# Side-chain requirements for binding a Tat pathway signal sequence domain protein

An exposed β-sheet poses a mixed chemical problem. Its backbone groups, nonpolar side chains and charges lie close together, and a binder must compensate for the water it displaces from each polar group it covers. Here such a site belongs to a Tat pathway signal sequence domain protein from Alphaproteobacteria, and its partner is a 73-residue minibinder.

Target sequence: MPLKRLLTALTLICLPLTAAAETGPLRVELNKTEEIEGGGCRAFFLFRNQTGKSFEGFEMSLAILDGQGVIDRLLSIDAAPLPVQRTTLKLFEIPEINCSNISEILLHDITSCQPQNEDQTDCFPILELGSRAAAPLVK

Starting binder: NNHSSNENAEIEFSLTDEEILEIILKYFAPGGDQDELKRYLRENLGMSDAEVDVFMRFMESLYEQYAEELAEQ

The two are predicted to dock like this:
């Protein structure tokens, strides 16, 4: 079970932050990858939720392209929950492919986007994708 | 004919930008006491050794990014 309670114990500054609420993007970043001994690629994702909403459902379909630019597989990634005004750090392991053999990760579809207390919505327009790893993350 | 698979996050954390910045500056800048942070995560937050390792890897990456951006200014 993931531990999501780190926040309150590590806050070192007691400042009242009353920033004006603005609707912004949901930023998804492939922050780094690490080769797994024995095969596979560990992918470190950051979800910076600047939208002003919490998401209780958020699922992406990602196409993993190999070193020759051919689709190796589609992965369905469940990234929810995404609490409002937080960065969610999620680790995913991609089996049976070395990181060095991933040329691109393509957002194929957003199969679920459920803001808290709202109906499913189309989140494709509010996503901003980025990568600090060798493989780009694109839509 | 590619097979689709569902991947849930094995390990996840949610932090404010302020909390991330505080952690990386206190524990990952030169002179930071990372052993103190690891003990806190294990003992006060009940994190497993595997969860602590992943958390430290994320924070190290975020500190390196911060340091690179600062050096470019």

All structures and binding outcomes below are computed, and none is measured. Each mutant is compared with the baseline, the best design up to that point. Mutations are always in the binder, and target residues are identified as such.

In the starting model, the binder's second strand pairs with the backbone of target Thr87, Leu89 and Leu91, while its third helix lies across target Phe44 and Leu46.

## 1. Asn2Glu and Gly46Tyr

Asn2, in the first strand, rests against target Arg73, whereas loop residue Gly46 has no stable partner. The mutant is predicted to bind about equally well, and the baseline stands. Neither new residue engages the target, although binder Asn6 now meets target Ser76. The Arg73 contact appears dispensable.

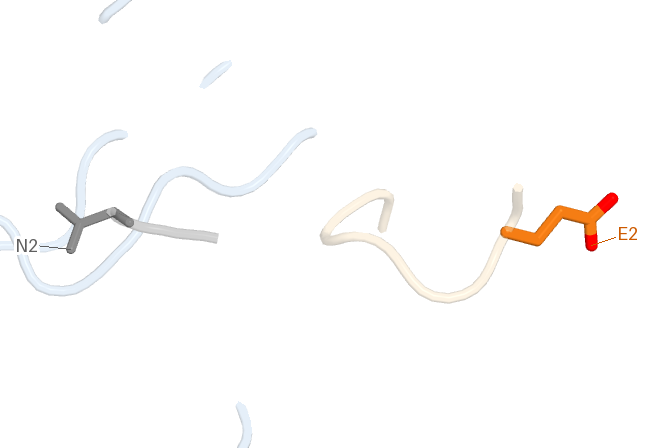
Asn2Glu, with the old binder overlaid on the new pose and the old side chain gray, the new orange; target residues, blue elsewhere, are too distant to draw. Each close-up shows one of several predicted models, with close polar atoms joined by dashes; only those that persist from model to model count as bonds in the text.

## 2. Leu37Ser, Glu51Arg and Glu69Leu

Leu37 in the second helix and Glu51 in the third make no lasting target contact, while Glu69 forms a salt bridge with target Arg132. These mutations loosen the binder's predicted grip and are dropped. No reliable pose emerges. Losing the ion pair may contribute, as may a fold destabilized by serine.

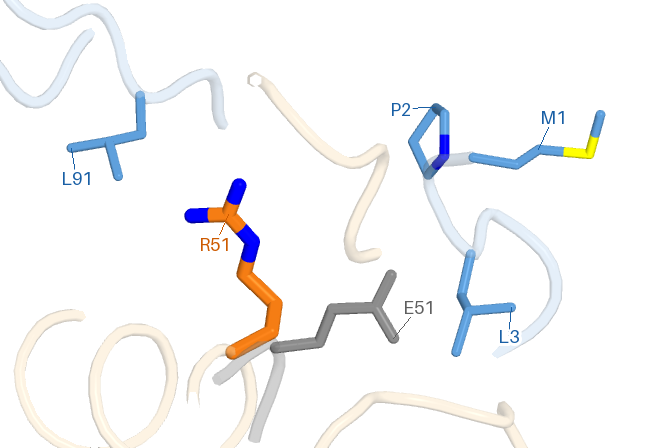
Glu51Arg, overlaid on the earlier pose, with target Met1, Pro2, Leu3 and Leu91.

## 3. Ser4Met and Glu22Trp

Ser4, in the first strand, grazes target Leu74, and Glu22, in the first helix, has no steady partner. The pair seems not to matter for computed binding and is not retained. The pose shifts, but neither larger side chain settles on the target, which probably explains the indifference.

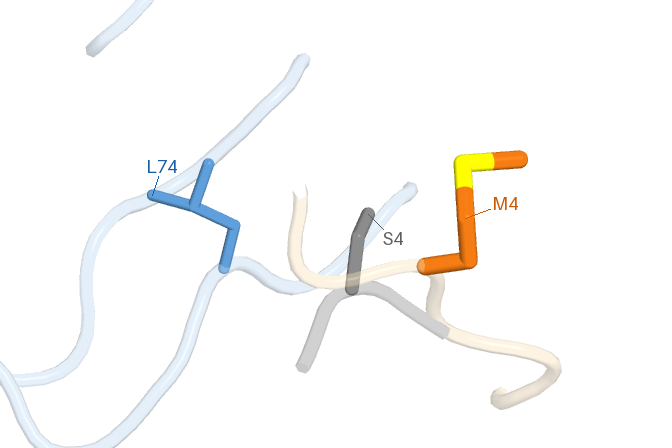
Ser4Met with target Leu74.

## 4. His3Ile and Phe58Tyr

His3 brushes target Arg73 and Leu74, while Phe58, in the third helix, sits among target Phe44, Leu46, Leu89 and Lys90. The modelled hold becomes looser, so the baseline remains. The mutant cannot be placed with confidence. Burying a hydroxyl in largely nonpolar surroundings is a plausible cost, though His3Ile may also contribute.

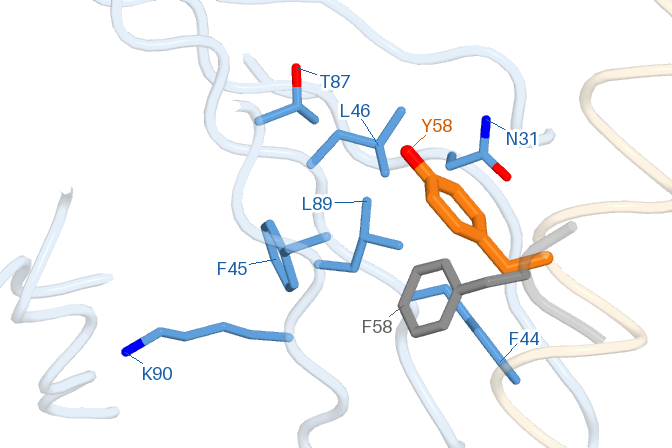
Phe58Tyr, overlaid on the earlier pose, with target residues including Phe44, Leu46, Leu89 and Lys90.

## 5. Ala9Gly and Met47Phe

Ala9, in the second strand, lies against target Lys90 and Phe92, and loop residue Met47 has no persistent contact. When both mutations enter the baseline, predicted binding declines, and the mutant is set aside. In the shifted pose, Gly9 only skims target Lys90 and Leu91, and Phe47 finds no partner. The alanine methyl may be useful where the pose presses it against the target.

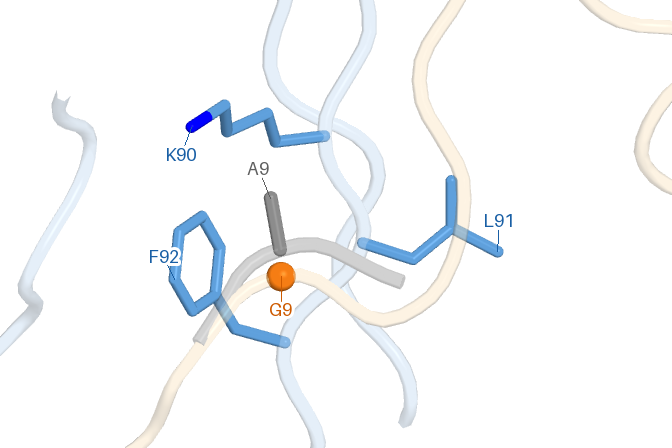
Ala9Gly with target Lys90, Leu91 and Phe92.

## 6. Ile11Tyr and Glu12Thr

In the second strand, Ile11 pairs with the backbone of target Leu91, and Glu12 forms a salt bridge with target Lys90. For predicted binding, the two mutations are strongly beneficial, and this mutant becomes the baseline.

The pose shifts, with Tyr11 keeping the backbone bond and Thr12 touching Lys90 without an ion pair. Threonine's preference for strands may help, but the contacts do not explain so large a gain, and neither mutation is tested alone.

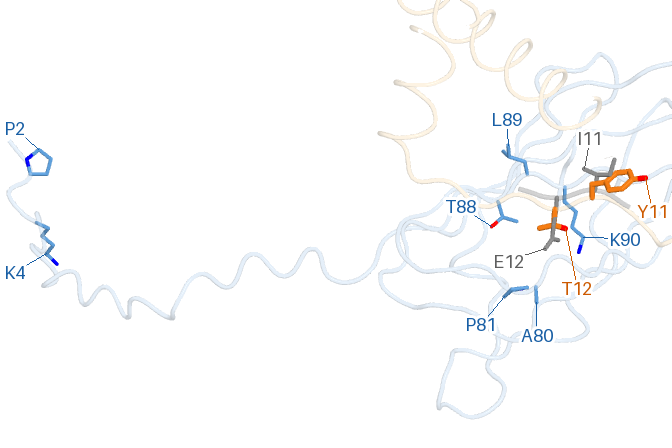
Ile11Tyr and Glu12Thr with target residues including Pro81, Thr88, Leu89 and Lys90.

## 7. Phe13Ala and Glu68Leu

Phe13 meets target Leu89 through both backbone and ring, while Glu68, in the third helix, now pairs with target Arg132. The mutant is expected to bind less well and is discarded. Ala13 keeps only the backbone bond, and Leu68 loses the salt bridge. Either loss could outweigh the packing that binder Ser14 gains on target Arg86 as the pose moves.

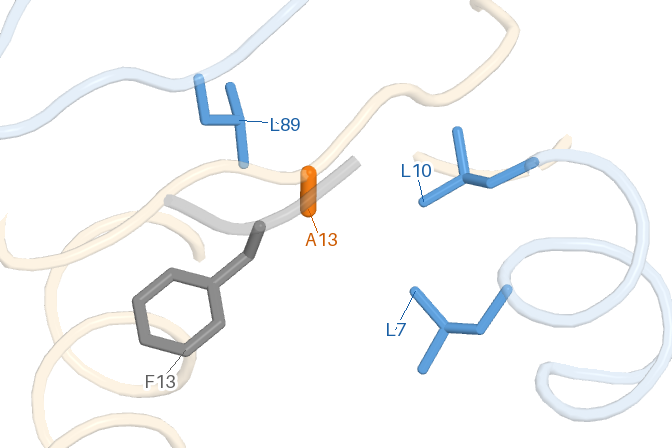
Phe13Ala with target Leu7, Leu10 and Leu89.

## 8. Thr12Phe, Arg57Trp and Gln65Glu

Thr12 touches target Lys90. On the third helix, Gln65 contacts target Arg132, and Arg57 pairs with target Glu34 and covers Phe44, despite the like charge of target Arg42 nearby. The mutations greatly loosen the predicted grip and are rejected. With no dependable pose, the cause is uncertain, although tryptophan adds bulk and cannot replace the salt bridge.

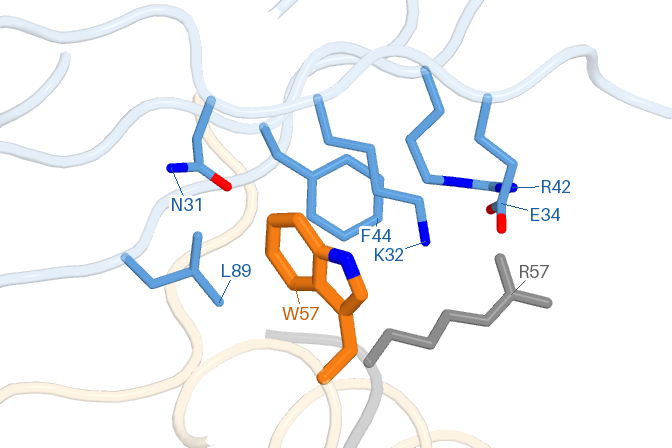
Arg57Trp with target residues including Glu34, Arg42 and Phe44.

## 9. Thr16Gln, Asp17Ser and Val54Trp

Loop residue Thr16 leans on target Arg86, Asp17 in the first helix grazes target Thr87, and Val54 in the third meets target Leu91. The combination seems to hurt modelled binding severely and is not kept.

Gln16 and Ser17 preserve their predecessors' contacts, while Trp54 reaches target Leu89 as well as Leu91. Some packing is gained elsewhere, but binder Phe13 loses its side-chain contact with Leu89, and Ser14 its hydrogen bond to Arg86. The indole may be crowding the paired strand.

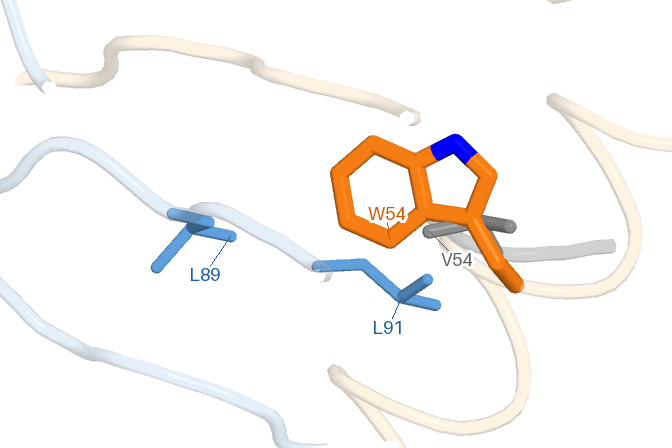
Val54Trp with target Leu89 and Leu91.

## 10. Glu10Asp and Ser61Thr

Glu10, in the second strand, lies near the like charge of target Glu93, and Ser61, in the third helix, hydrogen-bonds to target Asn31 and touches Lys32. The computed hold is neither tighter nor looser, leaving the baseline unchanged. Asp10 disengages, and Thr61 bonds to target Lys32. The shifted pose trades several other contacts, so gains and losses may cancel.

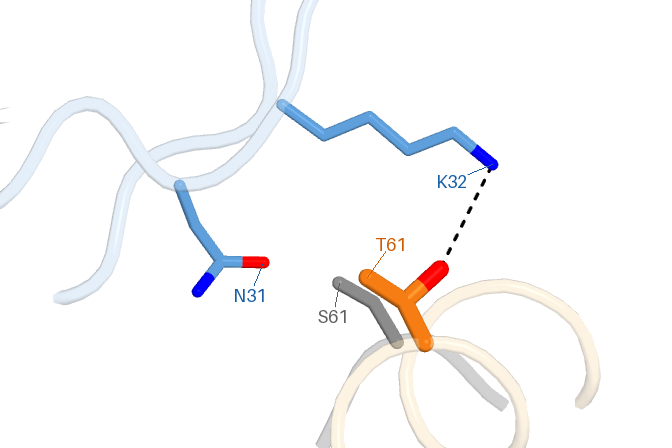
Ser61Thr with target Asn31 and Lys32.

## 11. Arg57Asp and Leu62Val

Arg57 engages target Glu34 and Phe44, and Leu62, on the same helix, rests on target Leu46. With these mutations, predicted binding declines, and neither is retained. Asp57 pairs instead with target Arg132, Val62 loses contact, and binder Tyr11 gives up its backbone bond to target Leu91. Repulsion from Glu34 and the shorter reach of valine could both drive this rearrangement.

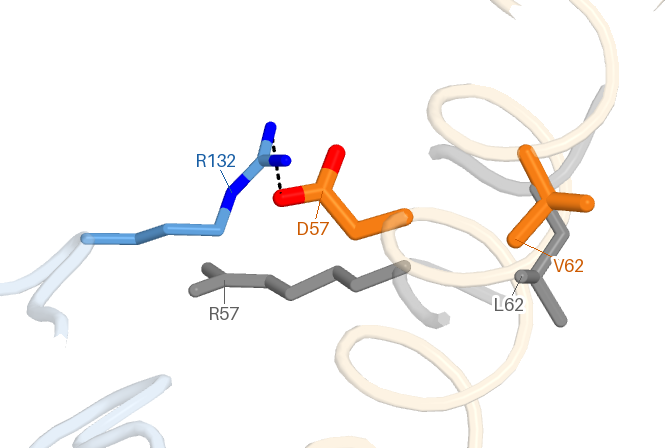
Arg57Asp and Leu62Val with target Arg132, the old binder overlaid on the new pose.

## 12. Ala9Gly and Ser14Ile

In this baseline, Ala9 has no steady contact. Ser14, further along the strand, touches target Pro83 and hydrogen-bonds to target Arg86 and Thr88. For predicted binding, the pair is beneficial, and it is carried forward.

Ile14 fits against all three residues, plausibly because a branched, strand-favoring side chain suits their nonpolar portions. Gly9 makes only glancing contacts, and the alanine methyl may be cheaper to lose than in mutant 5. Binder Glu10 also escapes target Glu93, although Glu19 loses its salt bridge to target Arg86.

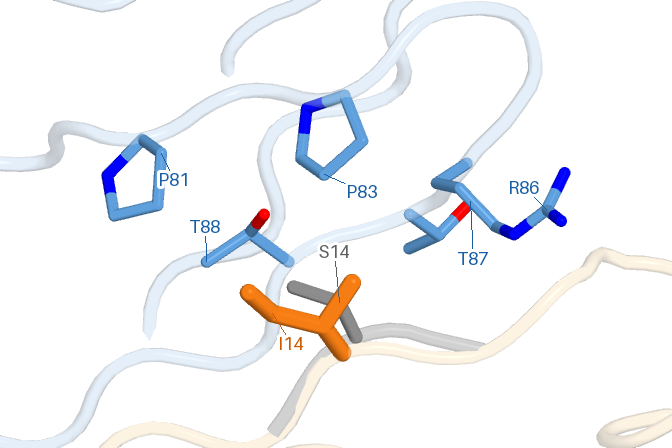
Ser14Ile with target Pro81, Pro83, Arg86, Thr87 and Thr88.

## 13. Phe13Leu, Asp17Gly and Val54Leu

Phe13 lies on target Leu89, Asp17 now hydrogen-bonds to target Thr87, and Val54 contacts target Leu91. The mutant is predicted to bind far worse and is dropped. Its placement is unresolved. Glycine removes a polar side chain and may fray the first helix, while the leucines may fit less well than the residues they replace.

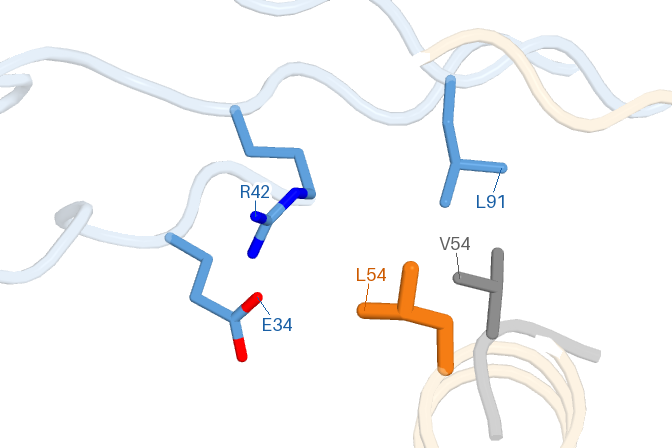
Val54Leu with target Glu34, Arg42 and Leu91.

## 14. Tyr11Ile and Ser61Phe

Tyr11 both pairs with and rests against target Leu91, and Ser61 hydrogen-bonds to target Asn31. These mutations loosen the modelled grip, so the baseline stays. Ile11 retains both contacts, while Phe61 exchanges the hydrogen bond for packing against target Lys32 and Phe44. Binder Leu62 leaves target Leu46, suggesting that the ring disturbs the helix's seating, though removing tyrosine may also matter.

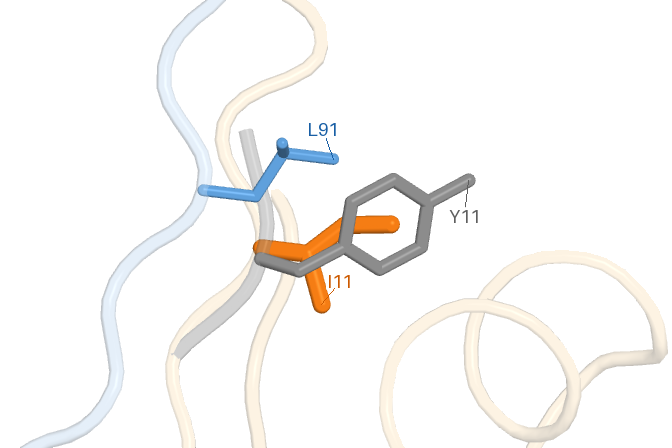
Tyr11Ile with target Leu91.

## 15. Met47Phe, Leu62Phe and Gln65Asn

Met47 has no stable partner, Leu62 touches target Leu46, and Gln65 bonds to target Asn31 while contacting Arg132. The combination seems to help predicted binding and becomes the baseline.

Phe62 spans target Asn31, Leu46 and Leu89, Asn65 stays against Arg132, and Phe47 remains unengaged. Binder Phe58 also reaches target Leu91, and Glu69 replaces Glu68 in the Arg132 salt bridge. Broader aromatic coverage is a likely explanation, although the three effects are not separated.

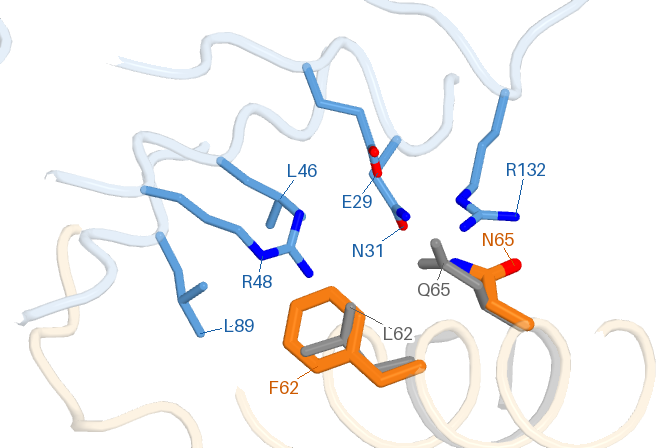
Leu62Phe and Gln65Asn with target residues including Asn31, Leu46, Leu89 and Arg132.

## 16. Met59Leu, Phe62Gln and Asn65Asp

Along the third helix, Met59 brushes target Leu89, Phe62 covers target Asn31, Leu46 and Leu89, and Asn65 meets target Arg132. The expected hold is much looser, and the mutations are discarded. No trustworthy pose is obtained. Polar glutamine probably suits the two target leucines poorly, and any attraction between Asp65 and Arg132 appears insufficient to compensate.

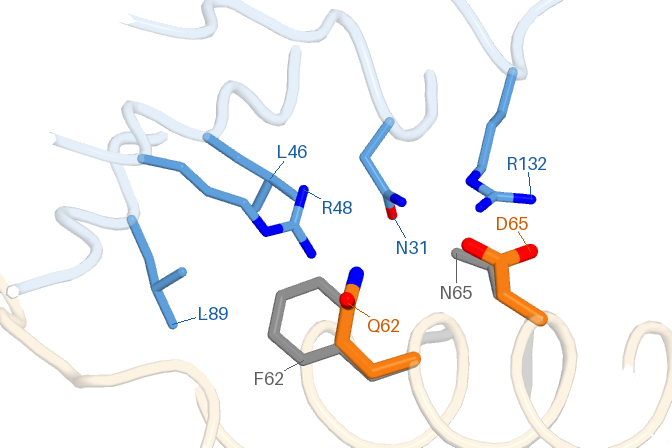
Phe62Gln and Asn65Asp, overlaid on the earlier pose, with target Asn31, Leu46, Arg48, Leu89 and Arg132.

## 17. Tyr11Phe, Phe62Leu and Asn65Gln

Tyr11 engages target Leu91, Phe62 the patch around target Leu46, and Asn65 target Arg132. When these mutations enter the baseline, computed binding declines sharply, and they are not kept.

Leu62 reaches only Leu46, Gln65 regains its bond to target Asn31, and binder Arg57 leaves target Phe44. Reduced packing probably contributes. Phe11 keeps the tyrosine's contacts, so any role for the missing hydroxyl remains unexplained.

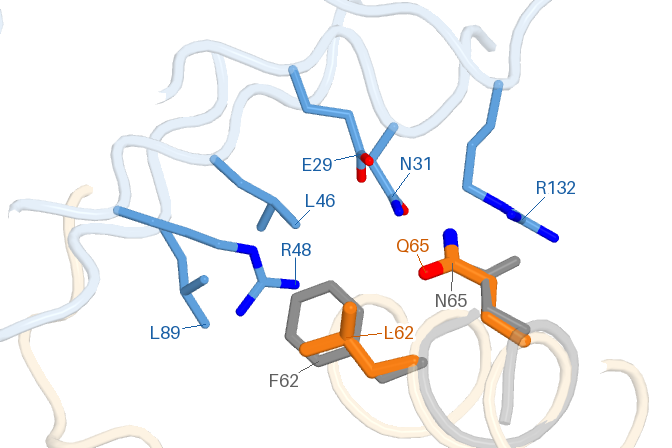
Phe62Leu and Asn65Gln with target residues including Asn31, Leu46, Leu89 and Arg132.

## What the predictions favor

Mutant 15 is the best design overall, with a confidently modelled interface and far better predicted binding than the start. It carries Ala9Gly, Ile11Tyr, Glu12Thr, Ser14Ile, Met47Phe, Leu62Phe and Gln65Asn.

Final binder: NNHSSNENGEYTFILTDEEILEIILKYFAPGGDQDELKRYLRENLGFSDAEVDVFMRFMESFYENYAEELAEQ

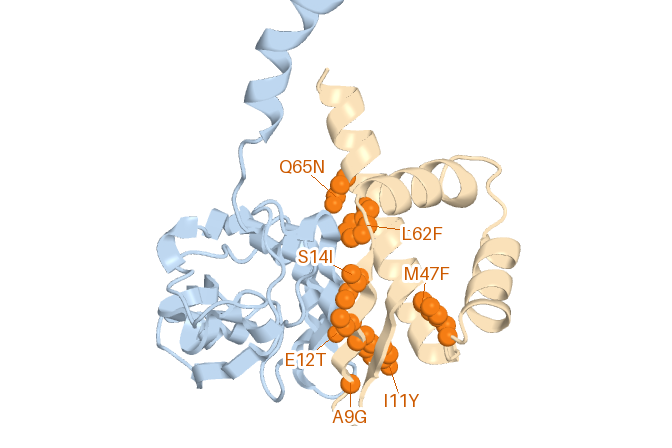
The final complex, with the target pale blue, the binder pale orange and side chains that differ from the start as orange spheres.

The predictions favor a binder strand whose residues 11, 13 and 15 pair with the backbone of target Leu91, Leu89 and Thr87. The preferred strand carries tyrosine at 11, threonine at 12 beside target Lys90, phenylalanine at 13 over Leu89, and a branched nonpolar residue at 14 against target Pro83.

On the third helix, they favor phenylalanines at 58 and 62, covering the patch formed by target Phe44, Leu46 and Leu89, and a compact valine at 54. Polar binder residues line the rim, with Arg57 facing target Glu34, Ser61 facing target Asn31, and Asn65 and a nearby glutamate facing target Arg132.

Because the mutations come in groups, each preference is an inference. With that limit, the predictions argue against enlarging residue 54, shrinking 13 or 62, adding polarity at 58 or 62, placing a ring at 61, or removing the positive charge at 57.